# Changes to a minibinder for 5-carboxymethyl-2-hydroxymuconate delta isomerase

The target was 5-carboxymethyl-2-hydroxymuconate delta isomerase from Alphaproteobacteria.

Target sequence: MPHFIVEYSGNLEDALDIGALCEVIRATAAGIDTFPMPGIRVRAFRADHWAIADGDPKHGFIDISIRLRAGRAPEVKQAAAAEVFEAVRAFVAPVMAQRSLALSLEMRDIDPDLSPKTGSIRDHL

Starting binder sequence: PSKQELFDELVAKVYVFLIGIFAEYVNQKQAAWALRKTGDFLHEIKGMSLEEKYRRLEEFLKNAFKHFDKERAKELAKQ

The two are predicted to dock like this:
Amino acid sequence: MPHFIVEYSGNLEDALDIGALCEVIRATAAGIDTFPMPGIRVRAFRADHWAIADGDPKHGFIDISIRLRAGRAPEVKQAAAAEVFEAVRAFVAPVMAQRSLALSLEMRDIDPDLSPKTGSIRDHL
Amino acid sequence: PSKQELFDELVAKVYVFLIGIFAEYVNQKQAAWALRKTGDFLHEIKGMSLEEKYRRLEEFLKNAFKHFDKERAKELAKQ
Repeated sequence: MPHFIVEYSGNLEDALDIGALCEVIRATAAGIDTFPMPGIRVRAFRADHWAIADGDPKHGFIDISIRLRAGRAPEVKQAAAAEVFEAVRAFVAPVMAQRSLALSLEMRDIDPDLSPKTGSIRDHL
Repeated sequence: PSKQELFDELVAKVYVFLIGIFAEYVNQKQAAWALRKTGDFLHEIKGMSLEEKYRRLEEFLKNAFKHFDKERAKELAKQ
């Protein structure tokens, strides 16, 4: 049940296709064994208000939170997080070359005792 | 690393490369599309011998570069 939550500053929408970014994350994750494909869920939230570094309005950000069920070894999680980050970095590189943009990613464990789930996605694959 | 692990590492580098060139020289929608096609490719080759996987990767890349050329030409014509 890996979740990928994208938060980004609204000033990026004139240069960045957020739907395409979500698809890049989904497709990258689907190719990594660490992320069970049927459980992959990617979504993006626009920040309507932000303040970054010295306060200059030219700055923008993309922050990605990965939530993955606990139980993988740290090196496995690190490799998976790095692969997702690199795909996003490559995708946004042309935008980052032209403007001030921070890109960050963090992975956190989901507690298996506190994460009930159900669904029918697997039936429609 | 195993030979399968080396193949997986190569594919990871290939899709990062394809994302980068499509995003820079074509457009972001085509970059996302190219990665989707890489994922479809990985699904299609599941269970094949490593030798067949390498042959299919070469064929996939040739087709991906043909598509890149077509889409790049379309973008240049808009300018």

All structures and effects on binding came from a computer model's assessment of the interface, and none was measured.

1. The first mutant changed R to E at position 36, in the binder's second helix, where arginine formed a salt bridge with target E23 and lay near the like-charged target R26. Predicted binding was weaker, so the starting design remained the parent sequence. The mutant could not be placed reliably on the target, but the charge reversal probably turned an attraction to E23 into a repulsion.

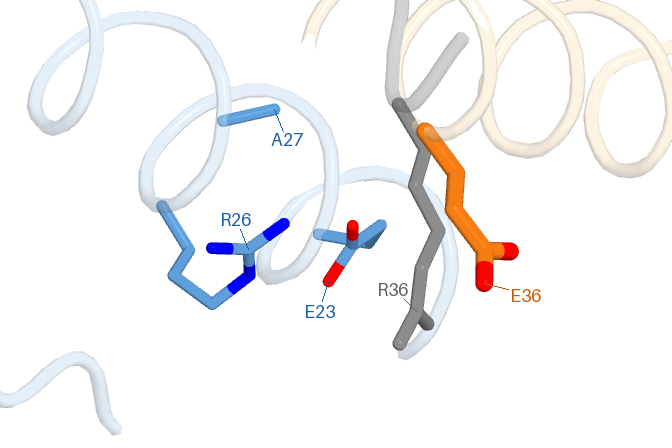
R to E at position 36, with the old side chain gray, the new one orange, and target E23, R26 and A27 blue. Throughout, dashed lines are the polar contacts of just the one model drawn; some don't hold up in repeat predictions, and the text doesn't count them.

2. Next door, L to A at position 35 shortened a side chain that rested against target V24, A27 and T28. This mutant ranked far higher and became the parent sequence. Alanine touched only V24, while binder Y15 gained hydrogen bonds to the side chain and backbone of target T28, and binder K46 gained a salt bridge to target D33. Binder K29 lost its packing against target D17. Leucine may have been too bulky to let the surrounding surfaces settle together.

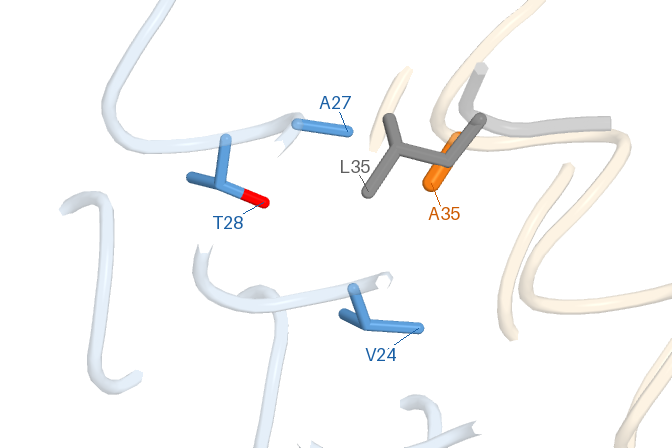
L to A at position 35, beside target V24, A27 and T28.

3. In the first helix, A to M at position 23 enlarged a residue that contacted target F91 and P94. The calculation strongly disfavored it. Methionine kept both partners, but binder Y15 traded its hydrogen bonds with target T28 for one to the backbone of target A27, suggesting that the long side chain had shifted the helix.

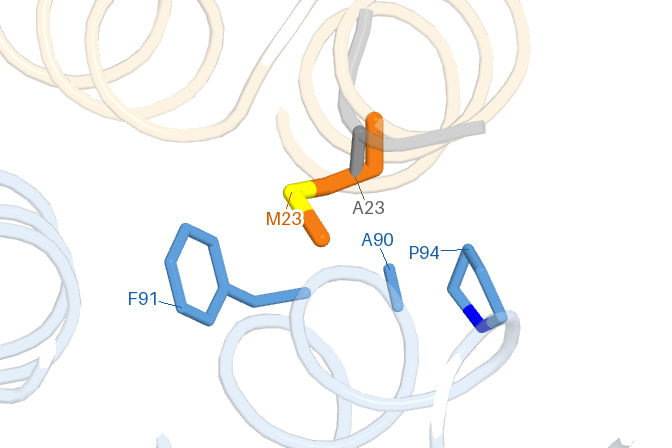
A to M at position 23, with target A90, F91 and P94.

4. Binder A32, in the second helix, sat against target A20 and E23. With A to P at position 32, predicted affinity decreased sharply. Proline also reached target V24, while binder A35 moved from V24 to target A27 and binder A23 lost target P94. Proline cannot donate a backbone hydrogen bond, so it probably distorted the helix.

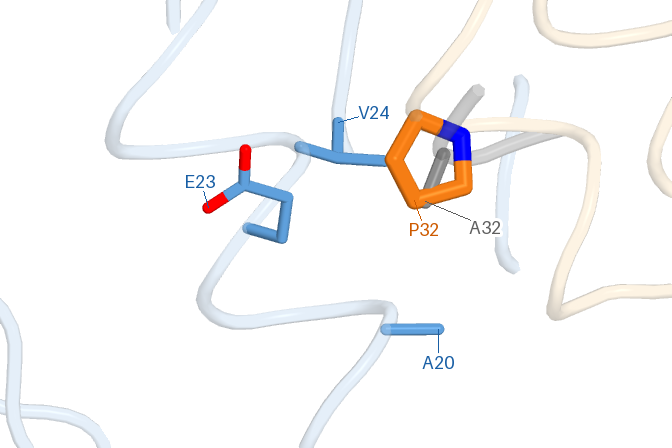
A to P at position 32, facing target A20, E23 and V24.

5. The change of E to N at position 24 replaced a first-helix residue that only grazed target P94. The mutant ranked lower. Asparagine grazed P94 too, so the contacts offered no explanation, although its poorer tendency to form helices may have mattered.

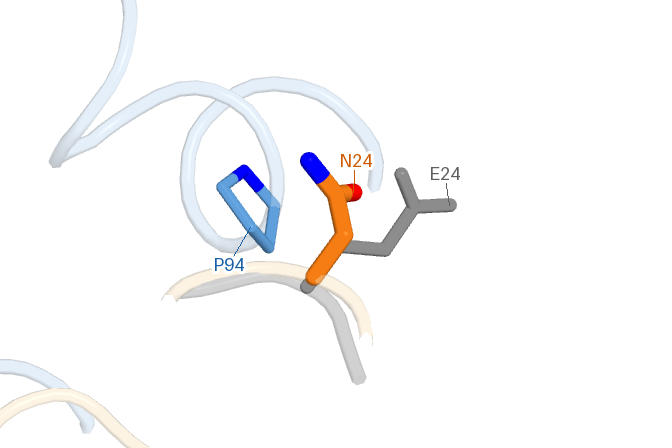
E to N at position 24, near target P94.

6. A to W at position 31 put the largest side chain where a second-helix methyl group had met target F91. This was predicted to be highly deleterious. No dependable bound arrangement emerged, plausibly because the indole ring had no room between the two proteins.

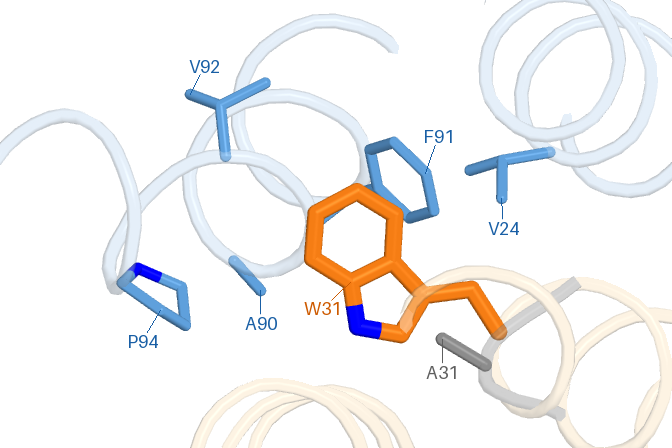
A to W at position 31, overlaid on the parent's pose, with target V24, A90, F91, V92 and P94.

7. Q to R at position 28 altered a second-helix residue that hydrogen-bonded to the backbone of target A15 and D17 and lay against target L16, D17 and F91. Predicted binding was much weaker, and the mutant's placement was uncertain. Glutamine's amide can both donate and accept hydrogen bonds, a match to this target loop that the longer, donor-only arginine side chain probably could not reproduce.

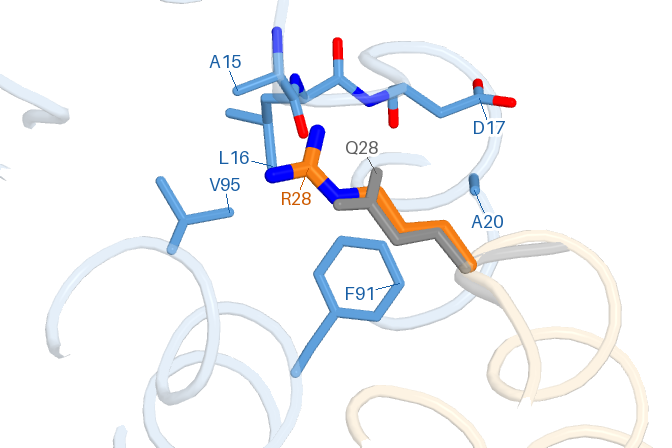
Q to R at position 28, overlaid on the parent's pose, with target A15, L16, D17, A20, F91 and V95.

8. A to G at position 32 removed the methyl group that contacted target A20 and E23. The mutant ranked far below the parent sequence. Glycine merely brushed target A20, E23 and V24, and the likely costs were lost packing and a more flexible helix.

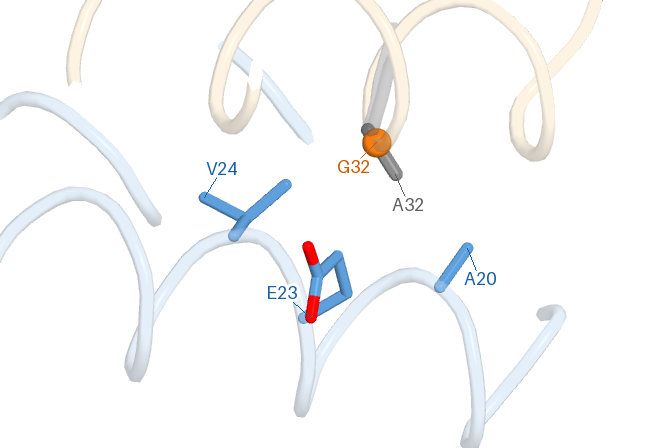
A to G at position 32, opposite target A20, E23 and V24.

9. Y to R at position 15, in the first helix, replaced a tyrosine that leaned on target T28 and hydrogen-bonded to its side chain and backbone. Predicted affinity increased, and this mutant became the parent sequence. Arginine gave up those hydrogen bonds but stayed against T28 and formed a salt bridge with target E83. Binder A12 also came to touch E83, and binder L42 met target G31. A long, positive side chain seemed to suit a spot offering both packing and a nearby acid.

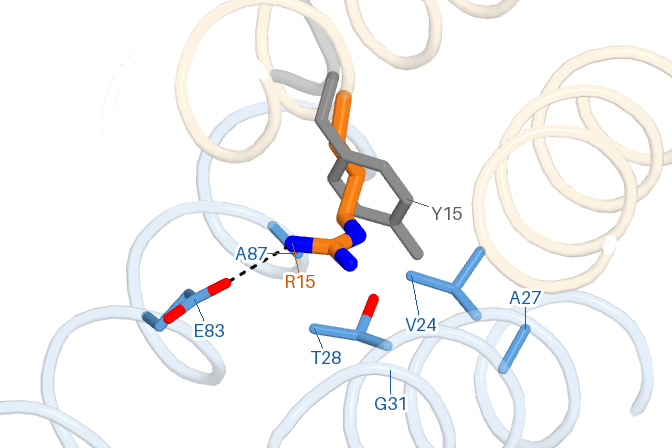
Y to R at position 15, among target V24, A27, T28, G31, E83 and A87.

10. The second helix's K29 formed a salt bridge with target D17. K to R at position 29 was predicted to be neutral and was not kept. Arginine made no consistent contact with the target, which suggested that the salt bridge had contributed little.

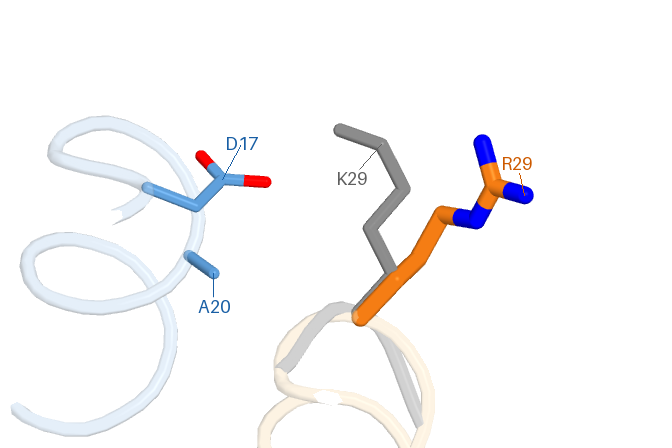
K to R at position 29, with target D17 and A20.

11. A to K at position 12 added a positive charge where the first helix touched target E83. The ranking hardly moved, and alanine stayed. Lysine lay against E83 without forming a salt bridge, a reminder that neighboring opposite charges need not pair.

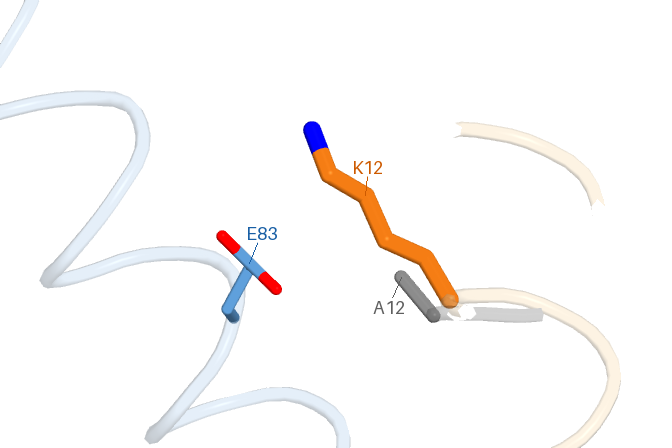
A to K at position 12, beside target E83.

12. A to V at position 23 put a branched side chain at the contact with target F91 and P94. Predicted binding was about the same, leaving the parent sequence in place. Valine kept both contacts, so the site apparently had room for a compact addition, though not for methionine's length.

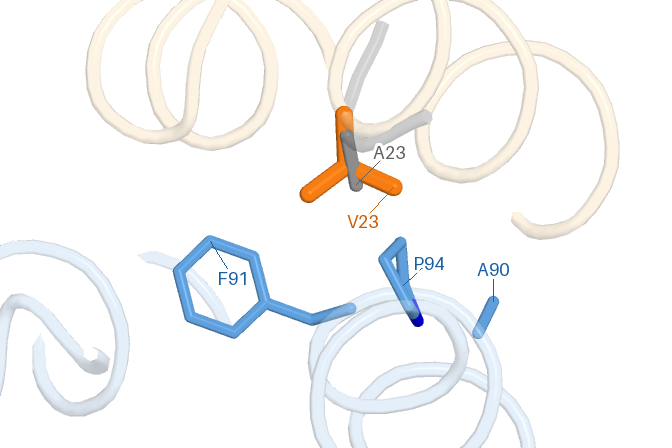
A to V at position 23, with target A90, F91 and P94.

13. In the third helix, A to E at position 73 changed a residue with no lasting target contact. The calculation neither favored nor disfavored it, and it was not carried forward. Glutamate found no partner either, presumably being too far from the interface.

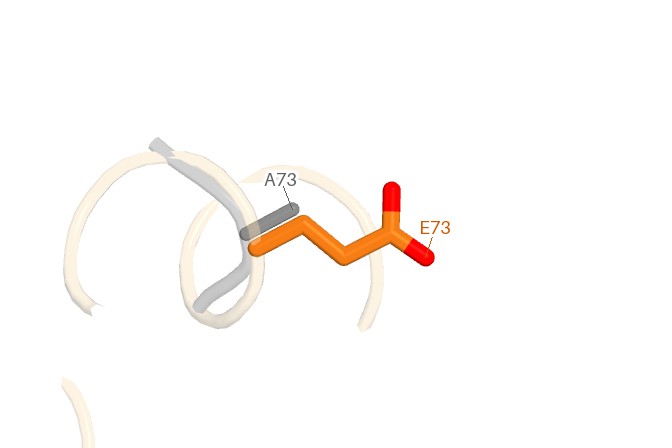
A to E at position 73, with no target residue close enough to draw.

14. E to L at position 24 made a residue at the fringe of target P94 hydrophobic. Predicted affinity was essentially unchanged, and glutamate was retained. Leucine made fuller contact with P94 to no evident benefit. Since the charge appeared dispensable, asparagine's earlier cost more likely reflected helix preference, which is high for both leucine and glutamate.

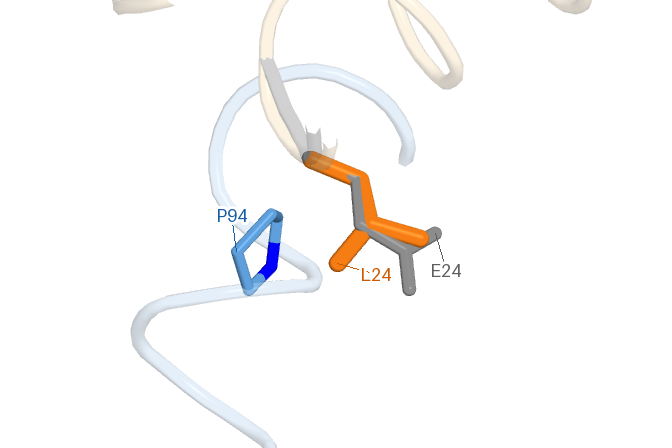
E to L at position 24, near target P94.

15. A to Y at position 32 introduced an aromatic ring where alanine met target A20 and E23. It was heavily disfavored by the calculation. Tyrosine retained only E23, and binder K29 lost its salt bridge to target D17. Together with proline and glycine, this pointed to a need for a small side chain that also supports a helix.

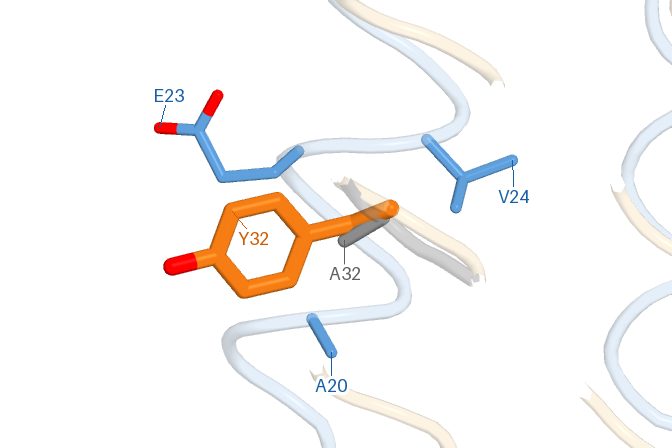
A to Y at position 32, facing target A20, E23 and V24.

16. I to M at position 19 exchanged a first-helix residue nestled against target A87, A90 and F91. The mutant ranked much lower. Methionine kept A87 and reached target V24 but lost A90 and F91. Both side chains are hydrophobic, so isoleucine's branched shape was probably what fitted this patch.

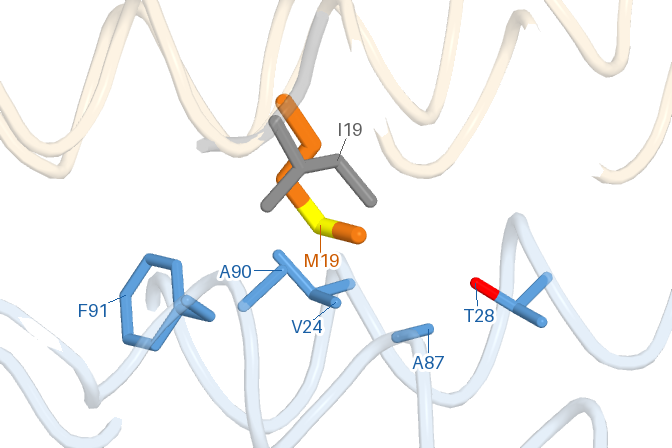
I to M at position 19, with target V24, T28, A87, A90 and F91.

17. G to T at position 39 added a side chain where the second helix scarcely reached target A27. The change was predicted to be beneficial and entered the parent sequence. Threonine hydrogen-bonded to the backbone of A27 and contacted target A30 and G31. Binder H43 gained a hydrogen bond to the backbone of A30, while binder R15 lost its salt bridge with target E83. Filling the gap with a small polar group apparently outweighed that loss.

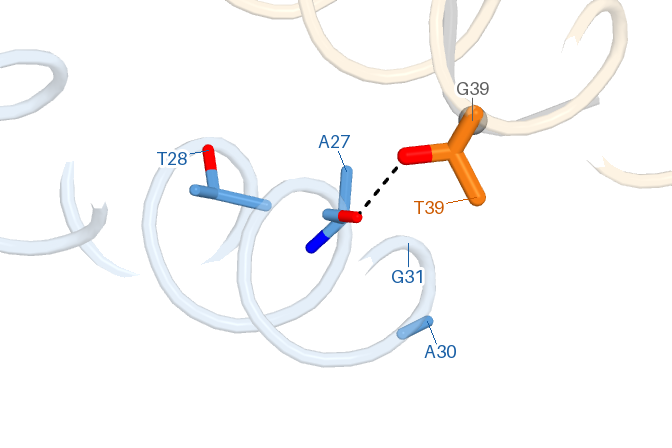
G to T at position 39, beside target A27, T28, A30 and G31.

18. K to R at position 46 changed a binder loop residue that by then only skimmed target D33. The mutant ranked level with the parent sequence and was not adopted. Arginine's contact was just as marginal, consistent with little difference between the two positive side chains here.

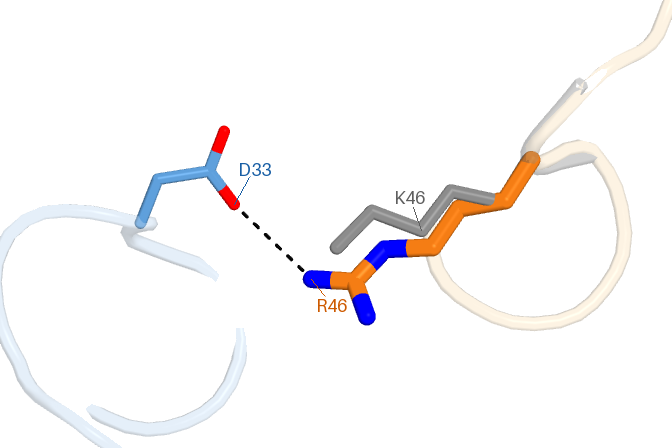
K to R at position 46, near target D33.

The best design overall carried L to A at position 35, Y to R at position 15 and G to T at position 39. It ranked far higher than the start, and its interface was predicted with confidence.

Final binder sequence: PSKQELFDELVAKVRVFLIGIFAEYVNQKQAAWAARKTTDFLHEIKGMSLEEKYRRLEEFLKNAFKHFDKERAKELAKQ

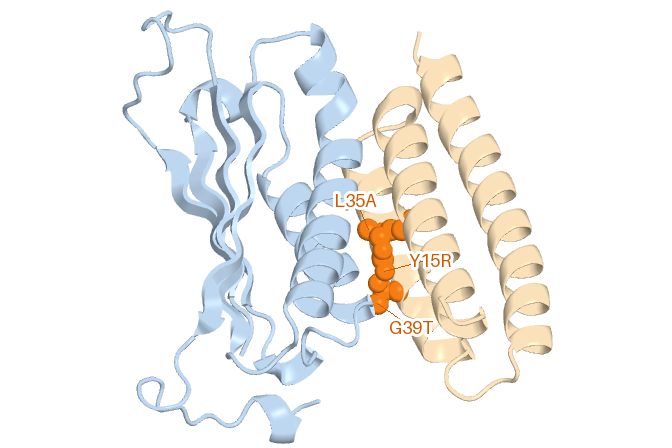
The final complex, with the target pale blue, the binder pale orange and the side chains that differ from the start as orange spheres.

Against this target, the predictions favored two binder helices lying close to the surface, with alanine at positions 31, 32 and 35 facing target F91, A20, E23 and V24. They also favored a branched isoleucine at position 19 against target A87, A90 and F91, and a compact alanine or valine at position 23 against target F91 and P94.

Among polar residues, the calculation preferred binder Q28 and T39, which hydrogen-bonded to the target's backbone, as did binder H43. It also preferred arginine to tyrosine at position 15, beside target T28, although that arginine's salt bridge did not persist. In the starting design, it preferred arginine to glutamate at position 36, near target E23. The changes tried at positions 12, 29, 46 and 73 made little difference.

The predictions argued against bulky residues at positions 31, 32 and 35, methionine at 19 or 23, arginine at 28, and poor helix formers such as proline or glycine at 32 and asparagine at 24.